Student: The target is a PA2169 family four-helix-bundle protein from an unclassified Erythrobacter.

Target sequence: MTTVDLIKNLTQTTYDSVEGYRLAAEKSDNPTLERAFARRAGDRAEILNRLNSAIQSRGEAPVTAASTQGKAHQFFLTLTEALGDSNEAAIKRVEEGEEYLAEQFRDALKREDLDKDTRMLIETAYRDVREGERFSDMLEQHYA

Starting nanobody, numbered sequentially like the target: EVQLVESGGGLVQAGGSLRLSCVASGIVFGFFINAWYRQPPGNERDWVATIENEKIVYADSVKGRFTVSRDNAKNTLYLQMNSLEPEDTATYYCWDNAYLIWGQGTLVTVSS

Predicted structure:
């Protein structure tokens, strides 16, 4: 797997999380929950932008569309359906999605063949991604 | 309401030029990546160019013919298209990384 392919894979999952949270904010009928999802989407979009910036600096197209299958799609892009079922279903989807995203970043950081700039990029992004457990905990305390 | 609106498309003869505009409302263009894409009739949406601050990256197929610029005072992204060819016929879209939104597109038709 090339360096740019690795970055694109992380970027795709990150994209799906931003899209999922924005859609969930739009579907929320609870203003506090709406703002929580919107804020999470905004914070994550900054990470997405850094990842896309690294892709474009290599002369390649950024990630601009949600995935149509796979675990990131399963967890993030079905979040609005889960929210329609119950807050508990939505919270579980958030927890599963955030755990999956964090694991992908941790697995990427285990590679010994990363150049310095790529490692720094992934480490910086991972610092923000790991806050996902706090987000899912906050939702559970407030809405479960 | 966050919205991107493209304009400036139309019919042009091969060898001609057009300037497309993408006006944002509800957001301010600035620090996040913006992109131009195009979708030829019956085909997938293809990347054209990205802009992040002063850094602009072009797809090989348009390099040297297309120029992206941004006017922050007008909150507008531009695509200057020169030396147009029939293969450039497409609906052109702008995209914003901060809100993951697309405009509705503007049609460019290049006749031979």
């Amino acid at each position: 797997m090339t360096t740019v392919d690795l970055i694109k894979n992380l970027t795709q999952t990150t994209y799906d999380s931003v899209e999922g949270y924005r859609l969930a904010a739009e579907k929320s009928d609870n203003p506090t929950l709406e703002r929580a999802f919107a804020r999470r989407a905004g914070d994550r979009a900054e990470i997405l932008n850094r990842l896309n910036s690294a892709i474009q600096s290599r002369g390649e197209a950024p990630v601009t569309a949600a995935s149509t299958q796979g675990k990131a799609h399963q967890f993030f892009l079905t979040l609005t359906e889960a929210l329609g079922d119950s807050n508990e279903a939505a919270i579980k989807r958030v927890e599963e999605g955030e755990e999956y995203l964090a694991e992908q970043f941790r697995d990427a950081l285990k590679r010994e063949d990363l150049d310095k700039d790529t490692r720094m990029l992934i480490e910086t992004a991972y610092r923000d991604v790991r806050e996902g457990e706090r987000f899912s905990d906050m939702l559970e305390q407030h809405y479960a | 309401e966050v919205q991107l609106v493209e304009s400036g498309g139309g019919l042009v003869q091969a060898g001609g030029s057009l300037r497309l505009s993408c006006v944002a409302s509800g957001i301010v263009f600035g620090f996040f990546i913006n992109a131009w894409y195009r979708q030829p009739p019956g085909n997938e949406r293809d990347w054209v160019a990205t802009i992040e601050n002063e850094k602009i990256v072009y797809a090989d197929s348009v390099k040297g013919r297309f120029t992206v610029s941004r006017d922050n005072a007008k909150n507008t992204l531009y695509l200057q298209m020169n030396s147009l060819e029939p293969e450039d016929t497409a609906t052109y879209y702008c995209w914003d990384n901060a809100y993951l939104i697309w405009g509705q597109g503007t049609l460019v038709t290049v006749s031979s």

Every structure and binding effect here is predicted, and none is measured.

The first trial makes F32W and N97L. The binder's Phe32, in CDR1, rests on the target's Ala45, Glu46 and Asn49. Its Asn97, in CDR3, packs against Leu48 and Asn49 and hydrogen-bonds to Asn52. How do the mutations alter recognition?

Tutor: Predicted recognition worsens greatly, so the start remains the running best. No reliable pose emerges. Leucine cannot make the side-chain hydrogen bond, a possible cause, though two positions change together.

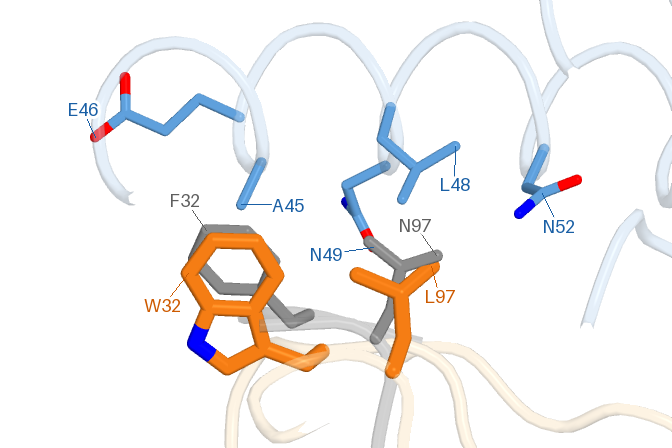
N97L and F32W near target Ala45, Asn49 and Asn52, with old side chains gray, new ones orange and target residues blue. Each close-up shows one of several predicted models, with close polar atoms joined by dashes; the text counts only contacts that most of the models share.

Student: Next come I33L and V57A. Ile33 contacts the target's Asn49, Asn52, Ser53 and Gln56, and Val57, in CDR2, touches Gln56. Is the complex strengthened or weakened?

Tutor: It is predicted to strengthen, and both mutations enter the running best. Leu33 keeps a backbone hydrogen bond to the target's Asn49 and packs against Asn52, Gln56 and Pro62, while Ala57 still touches Gln56. The binder's Thr50 and Lys55 gain backbone bonds to Gln56, as Thr50 and Glu52 lose side-chain bonds to it. Perhaps the pair lets CDR2 settle more favorably.

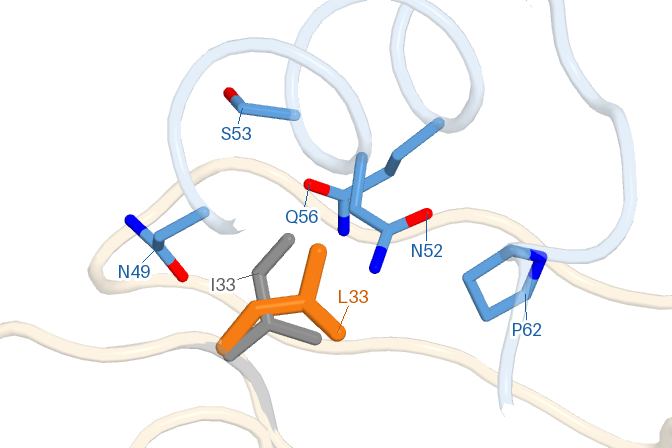
I33L beside target Asn49, Asn52, Gln56 and Pro62.

Student: Phe31 only grazes the target's Asn49, while Lys55 hydrogen-bonds to Ser53, Gln56 and Ser57. Do F31W and K55P help, hurt or make no difference?

Tutor: They hurt badly in the prediction. Trp31 remains peripheral. Pro55 keeps the backbone bond to the target's Gln56 but loses the bonds to both serines, probably because its ring offers no donor.

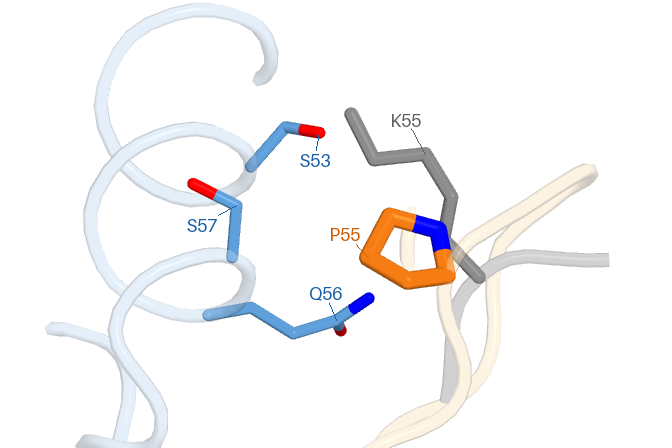
K55P with target Ser53, Gln56 and Ser57.

Student: Thr50 packs against the target's Gln56 as well as bonding to it, and Asn97 still bonds to Asn52. How do T50I and N97W affect recognition?

Tutor: Modelled recognition is far poorer, with no dependable placement. Both mutations replace compact polar side chains with larger hydrophobic ones, which may suit this polar stretch of helix poorly.

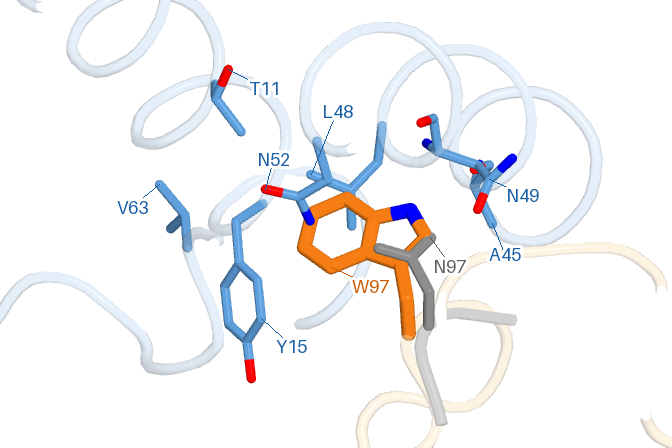
N97W overlaid on the earlier pose, near target Leu48, Asn49 and Asn52.

Student: Leu33 lies against the target's Asn52, Gln56 and Pro62, and Ala98's backbone bonds to Arg22. Do L33I and A98S strengthen or weaken the complex?

Tutor: They are expected to weaken it greatly. Ile33 sits on the target's Asn49, Asn52 and Ser53, and Ser98 merely brushes Ala45. The backbone bonds from binder positions 98 and 50 disappear, which may explain the drop.

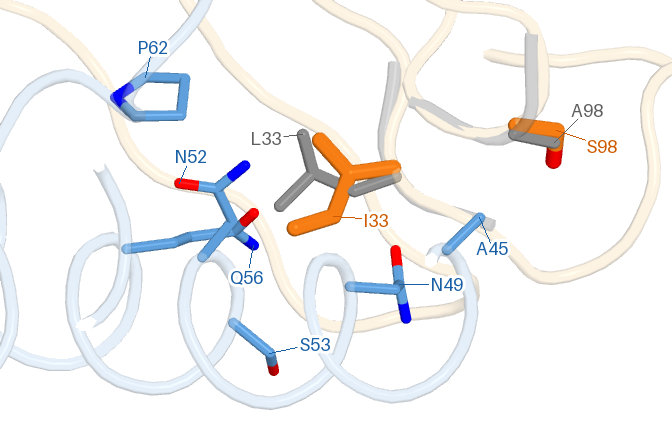
L33I and A98S near target Ala45, Asn49 and Asn52.

Student: Now L33I comes with I51V, where Ile51 hardly reaches the target's Gln56. How do you rate that?

Tutor: It is predicted to hurt, though less severely. Val51 stays marginal, Ile33 packs as in the previous trial, and Thr50 again loses its backbone bond. The repetition suggests that isoleucine, which branches closer to the backbone than leucine, disturbs neighboring CDR2.

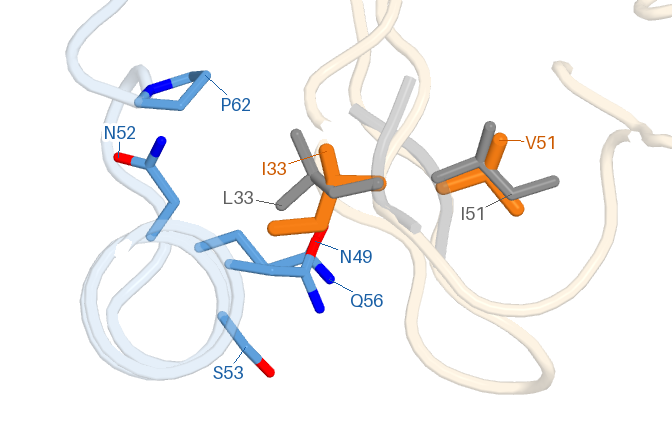
L33I and I51V near target Asn52, Ser53 and Gln56.

Student: Phe32 rests on the target's Ala45, Glu46 and Asn49, and Tyr99 has only slight contact with Arg22. What do F32W and Y99E do to recognition?

Tutor: Predicted recognition improves, and both join the running best. Trp32 covers the same patch with a broader ring. Glu99 makes a salt bridge and a backbone bond to the target's Arg22, and Asn97 gains a bond to Ala45's backbone, though Leu33 leaves Gln56 and Pro62. Either mutation could be responsible. Since Trp32 is tolerated here, N97L looks the likelier problem in the first trial.

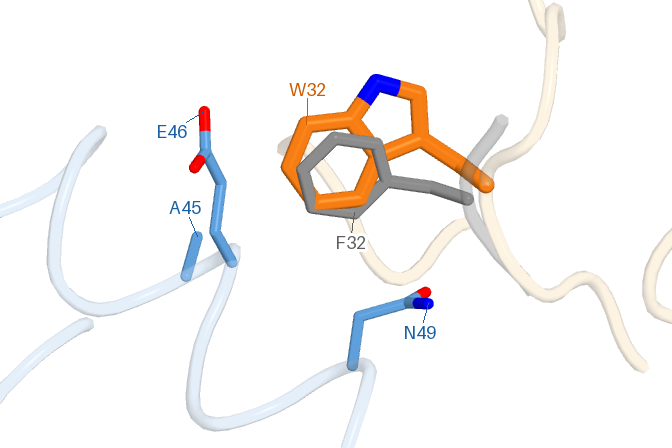
F32W against target Ala45, Glu46 and Asn49.

Student: Thr50 sits on the target's Gln56, and Trp95 on Thr64 in a loop. Is the complex stronger or weaker with T50S and W95F?

Tutor: Weaker, by prediction. Ser50 bonds to the target's Gln56 through its side chain instead of its backbone, and Phe95 still touches Thr64. However, Lys55 loses its bonds to the serines, and Asn97 its bond to Ala45. The smaller side chains may seat the binder differently.

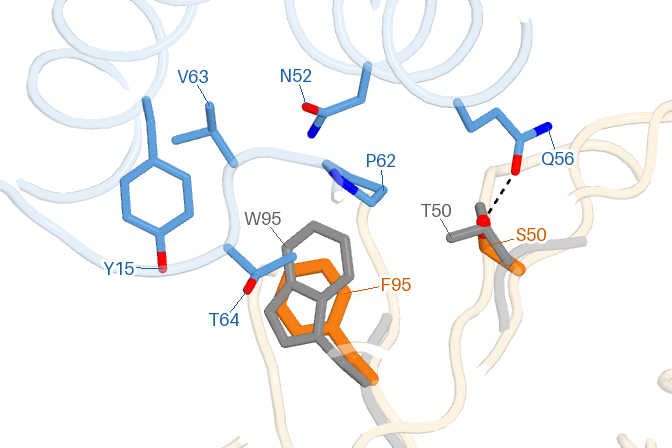
T50S and W95F near target Gln56, Pro62 and Thr64.

Student: Leu33 now packs on the target's Asn52 and Ser53, and Asn97 bonds to Ala45 and Asn52. Are L33Y and N97H helpful, harmful or neutral?

Tutor: Very harmful in the model, which finds no convincing pose. Two rings may crowd the same helix face, and histidine, although polar, has a different bonding geometry from asparagine.

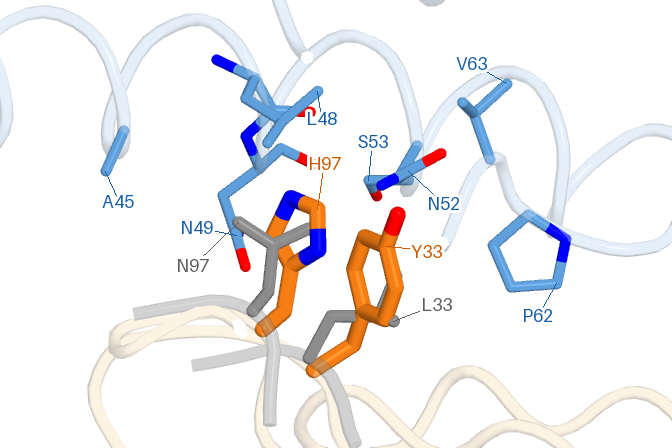
L33Y and N97H overlaid on the earlier pose, near target Asn49, Asn52 and Ser53.

Student: Trp95 contacts the target's Thr64, and Glu99 pairs with Arg22. How does recognition respond to W95A and E99Q?

Tutor: It is predicted to worsen sharply, and the binder shifts. Ala95 has no lasting contact, Gln99 moves to the target's Thr64, and Trp32 leaves its patch. Removing the large ring may undermine the seating, though the lost charge could contribute.

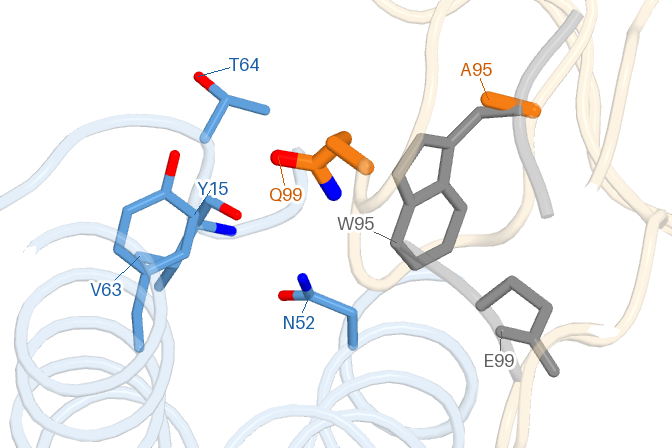
W95A and E99Q with the binders superimposed, near target Tyr15, Val63 and Thr64.

Student: Take T50V and N97V, with Thr50 on the target's Gln56 and Asn97 bonded to Ala45 and Asn52. Stronger or weaker?

Tutor: The predicted complex is much weaker, with no trustworthy pose. Valine is close to both residues in size, so lost polarity is a plausible cause.

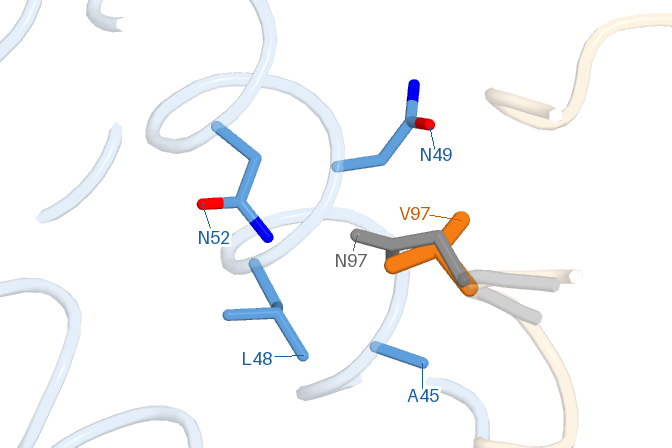
N97V among target Ala45, Leu48, Asn49 and Asn52.

Student: Leu33 touches the target's Asn52 and Ser53, and Leu100 nestles against Tyr15, Val18, Glu19 and Arg22. How would you rate L33V with L100I?

Tutor: They are expected to hurt greatly, and the placement becomes uncertain. Both remain hydrophobic but branch nearer the backbone, suggesting that shape matters at one or both sites.

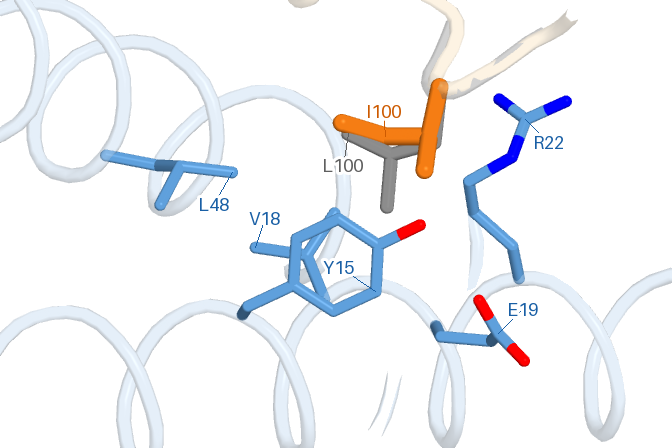
L100I overlaid on the earlier pose, near target Tyr15, Val18, Glu19 and Arg22.

Student: What about recognition with F31L and L33R? Phe31 skims the target's Asn49, and Leu33's backbone bonds to it.

Tutor: Computed recognition falls steeply, leaving no credible pose. A long, charged arginine may fit poorly against the helix, though F31L cannot be cleared.

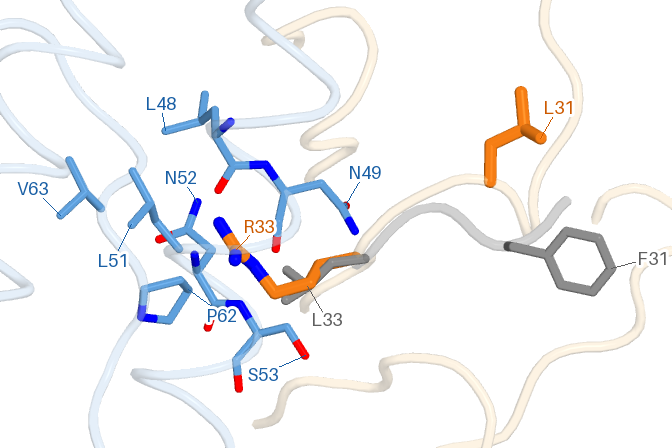
F31L and L33R overlaid on the earlier pose, near target Asn49, Asn52 and Ser53.

Student: Leu33 and Thr50 make backbone bonds to the target's Asn49 and Gln56, respectively. Do L33P and T50L strengthen or weaken the complex?

Tutor: The prediction is a far weaker complex with no settled pose. Proline lacks a backbone NH and restricts the loop, while leucine adds bulk at position 50. Either might disrupt those bonds.

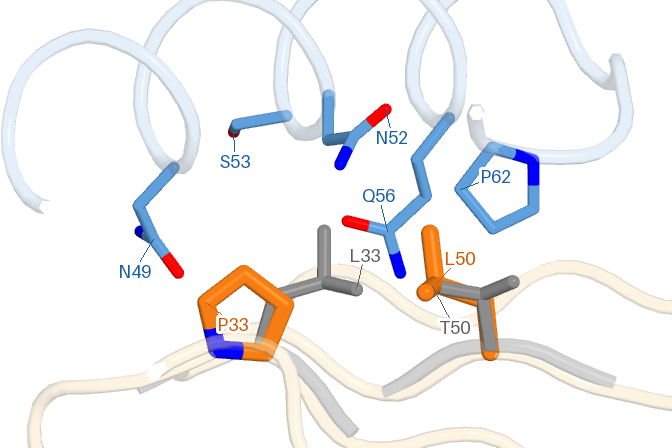
L33P and T50L overlaid on the earlier pose, near target Asn49, Asn52 and Gln56.

Student: Ile56 scarcely meets the target's Gln56, while Leu100 covers the patch around Tyr15 and Val18. Do I56H and L100G help or hurt?

Tutor: They are predicted to hurt badly, and no pose is reliable. Glycine removes the packing side chain and loosens CDR3, making it the likelier cause.

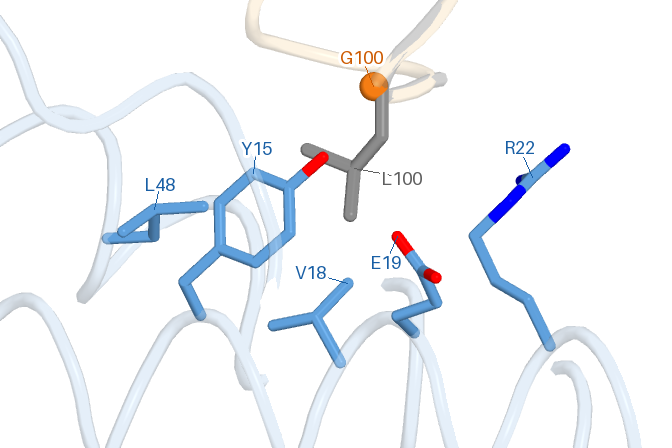
L100G overlaid on the earlier pose, near target Tyr15, Val18 and Glu19.

Student: Ala57 rests on the target's Gln56, and Glu99 has its salt bridge to Arg22. How do A57G and E99I alter recognition?

Tutor: Predicted recognition is about unchanged, and the running best stays. Gly57 only grazes the target's Gln56. Ile99 keeps the backbone bond to Arg22 and packs against it, so the salt bridge seems replaceable.

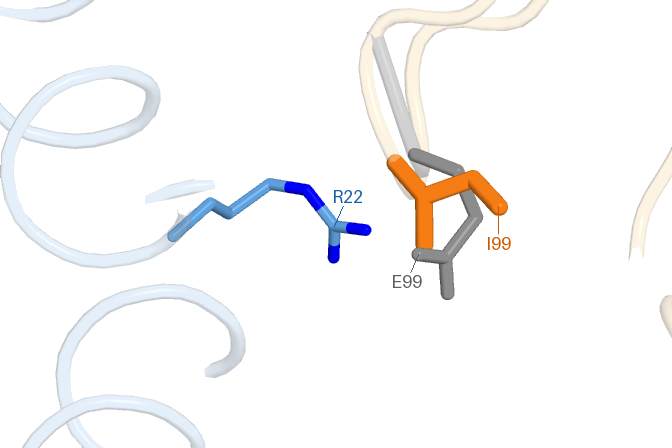
E99I beside target Arg22.

Student: Phe31 lies at the edge of the target's Asn49, and Asn97 bridges Ala45 and Asn52. What do F31Y and N97S do to the complex's strength?

Tutor: They lower it greatly in the prediction. Tyr31 stays peripheral. Ser97 bonds to the target's Asn49 instead, and Glu99 loses its salt bridge. Serine is probably too short to span asparagine's partners, so polarity alone seems insufficient.

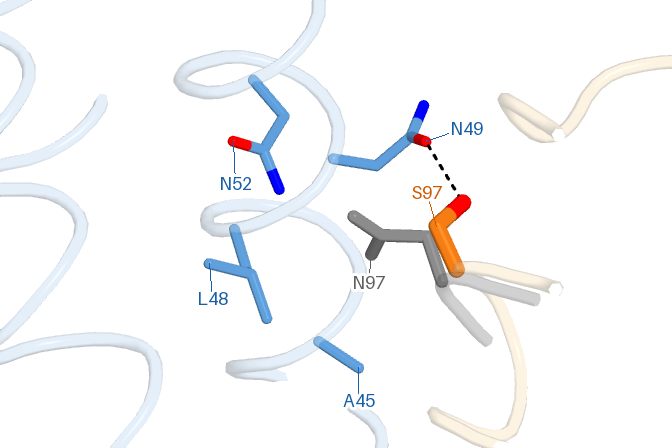
N97S near target Ala45, Asn49 and Asn52.

Student: Ala98 lightly touches the target's Arg22 and Ala45, and Leu100 packs around Tyr15 and Val18. How do you rate A98Y with L100P?

Tutor: They are predicted to hurt severely, with no clear placement. Tyrosine may crowd the interface, and proline may distort CDR3 while giving up leucine's reach.

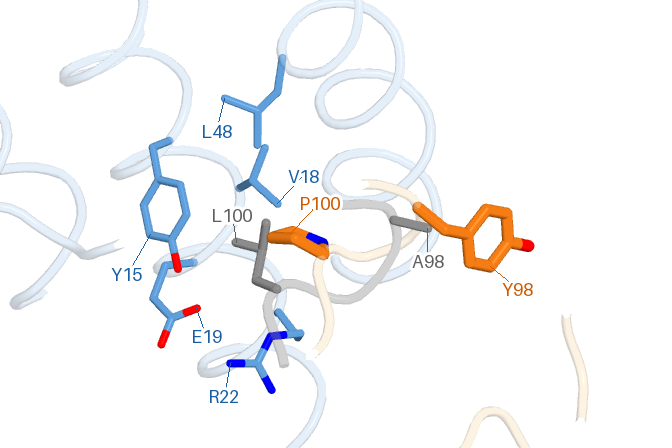
A98Y and L100P overlaid on the earlier pose, near target Tyr15, Val18 and Arg22.

Student: Which design is best overall?

Tutor: The one carrying F32W, I33L, V57A and Y99E. Its modelled interface is confident, and its predicted binding is far better than the start's.

Final sequence: EVQLVESGGGLVQAGGSLRLSCVASGIVFGFWLNAWYRQPPGNERDWVATIENEKIAYADSVKGRFTVSRDNAKNTLYLQMNSLEPEDTATYYCWDNAELIWGQGTLVTVSS

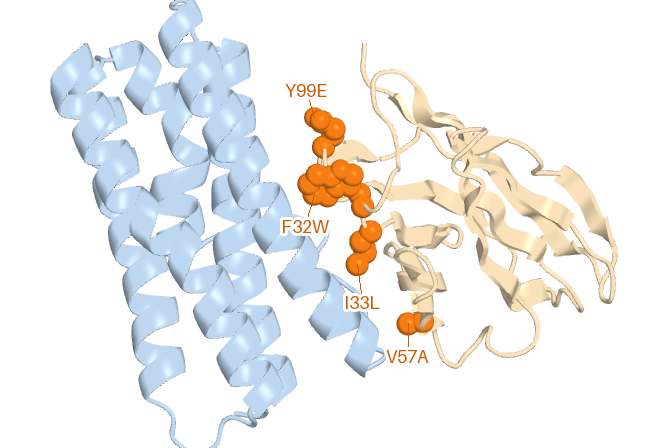
The final complex, with the target pale blue, the binder pale orange and the side chains differing from the start as orange spheres.

Student: What does this target want from a binder?

Tutor: Along the helix from the target's Ala45 to Ser57, the predictions favor an aromatic at binder position 32, leucine at 33, and precisely placed hydrogen bonds from Asn97, Thr50, Glu52 and Lys55. Position 57 can be small. On the helix bearing the target's Tyr15 and Arg22, they favor Leu100 for packing, and glutamate or isoleucine at 99 with a backbone bond to Arg22. The target's loop from Gly59 to Thr64 rests on the binder's Tyr37, Trp47, Trp95 and Trp102, though only Trp95 is varied here.

The predictions disfavor replacing Asn97, Thr50 or Leu100, shrinking Trp95, branching near the backbone at 33, and putting proline at these loop contacts. Because every trial pairs mutations, these preferences for single positions remain inferences.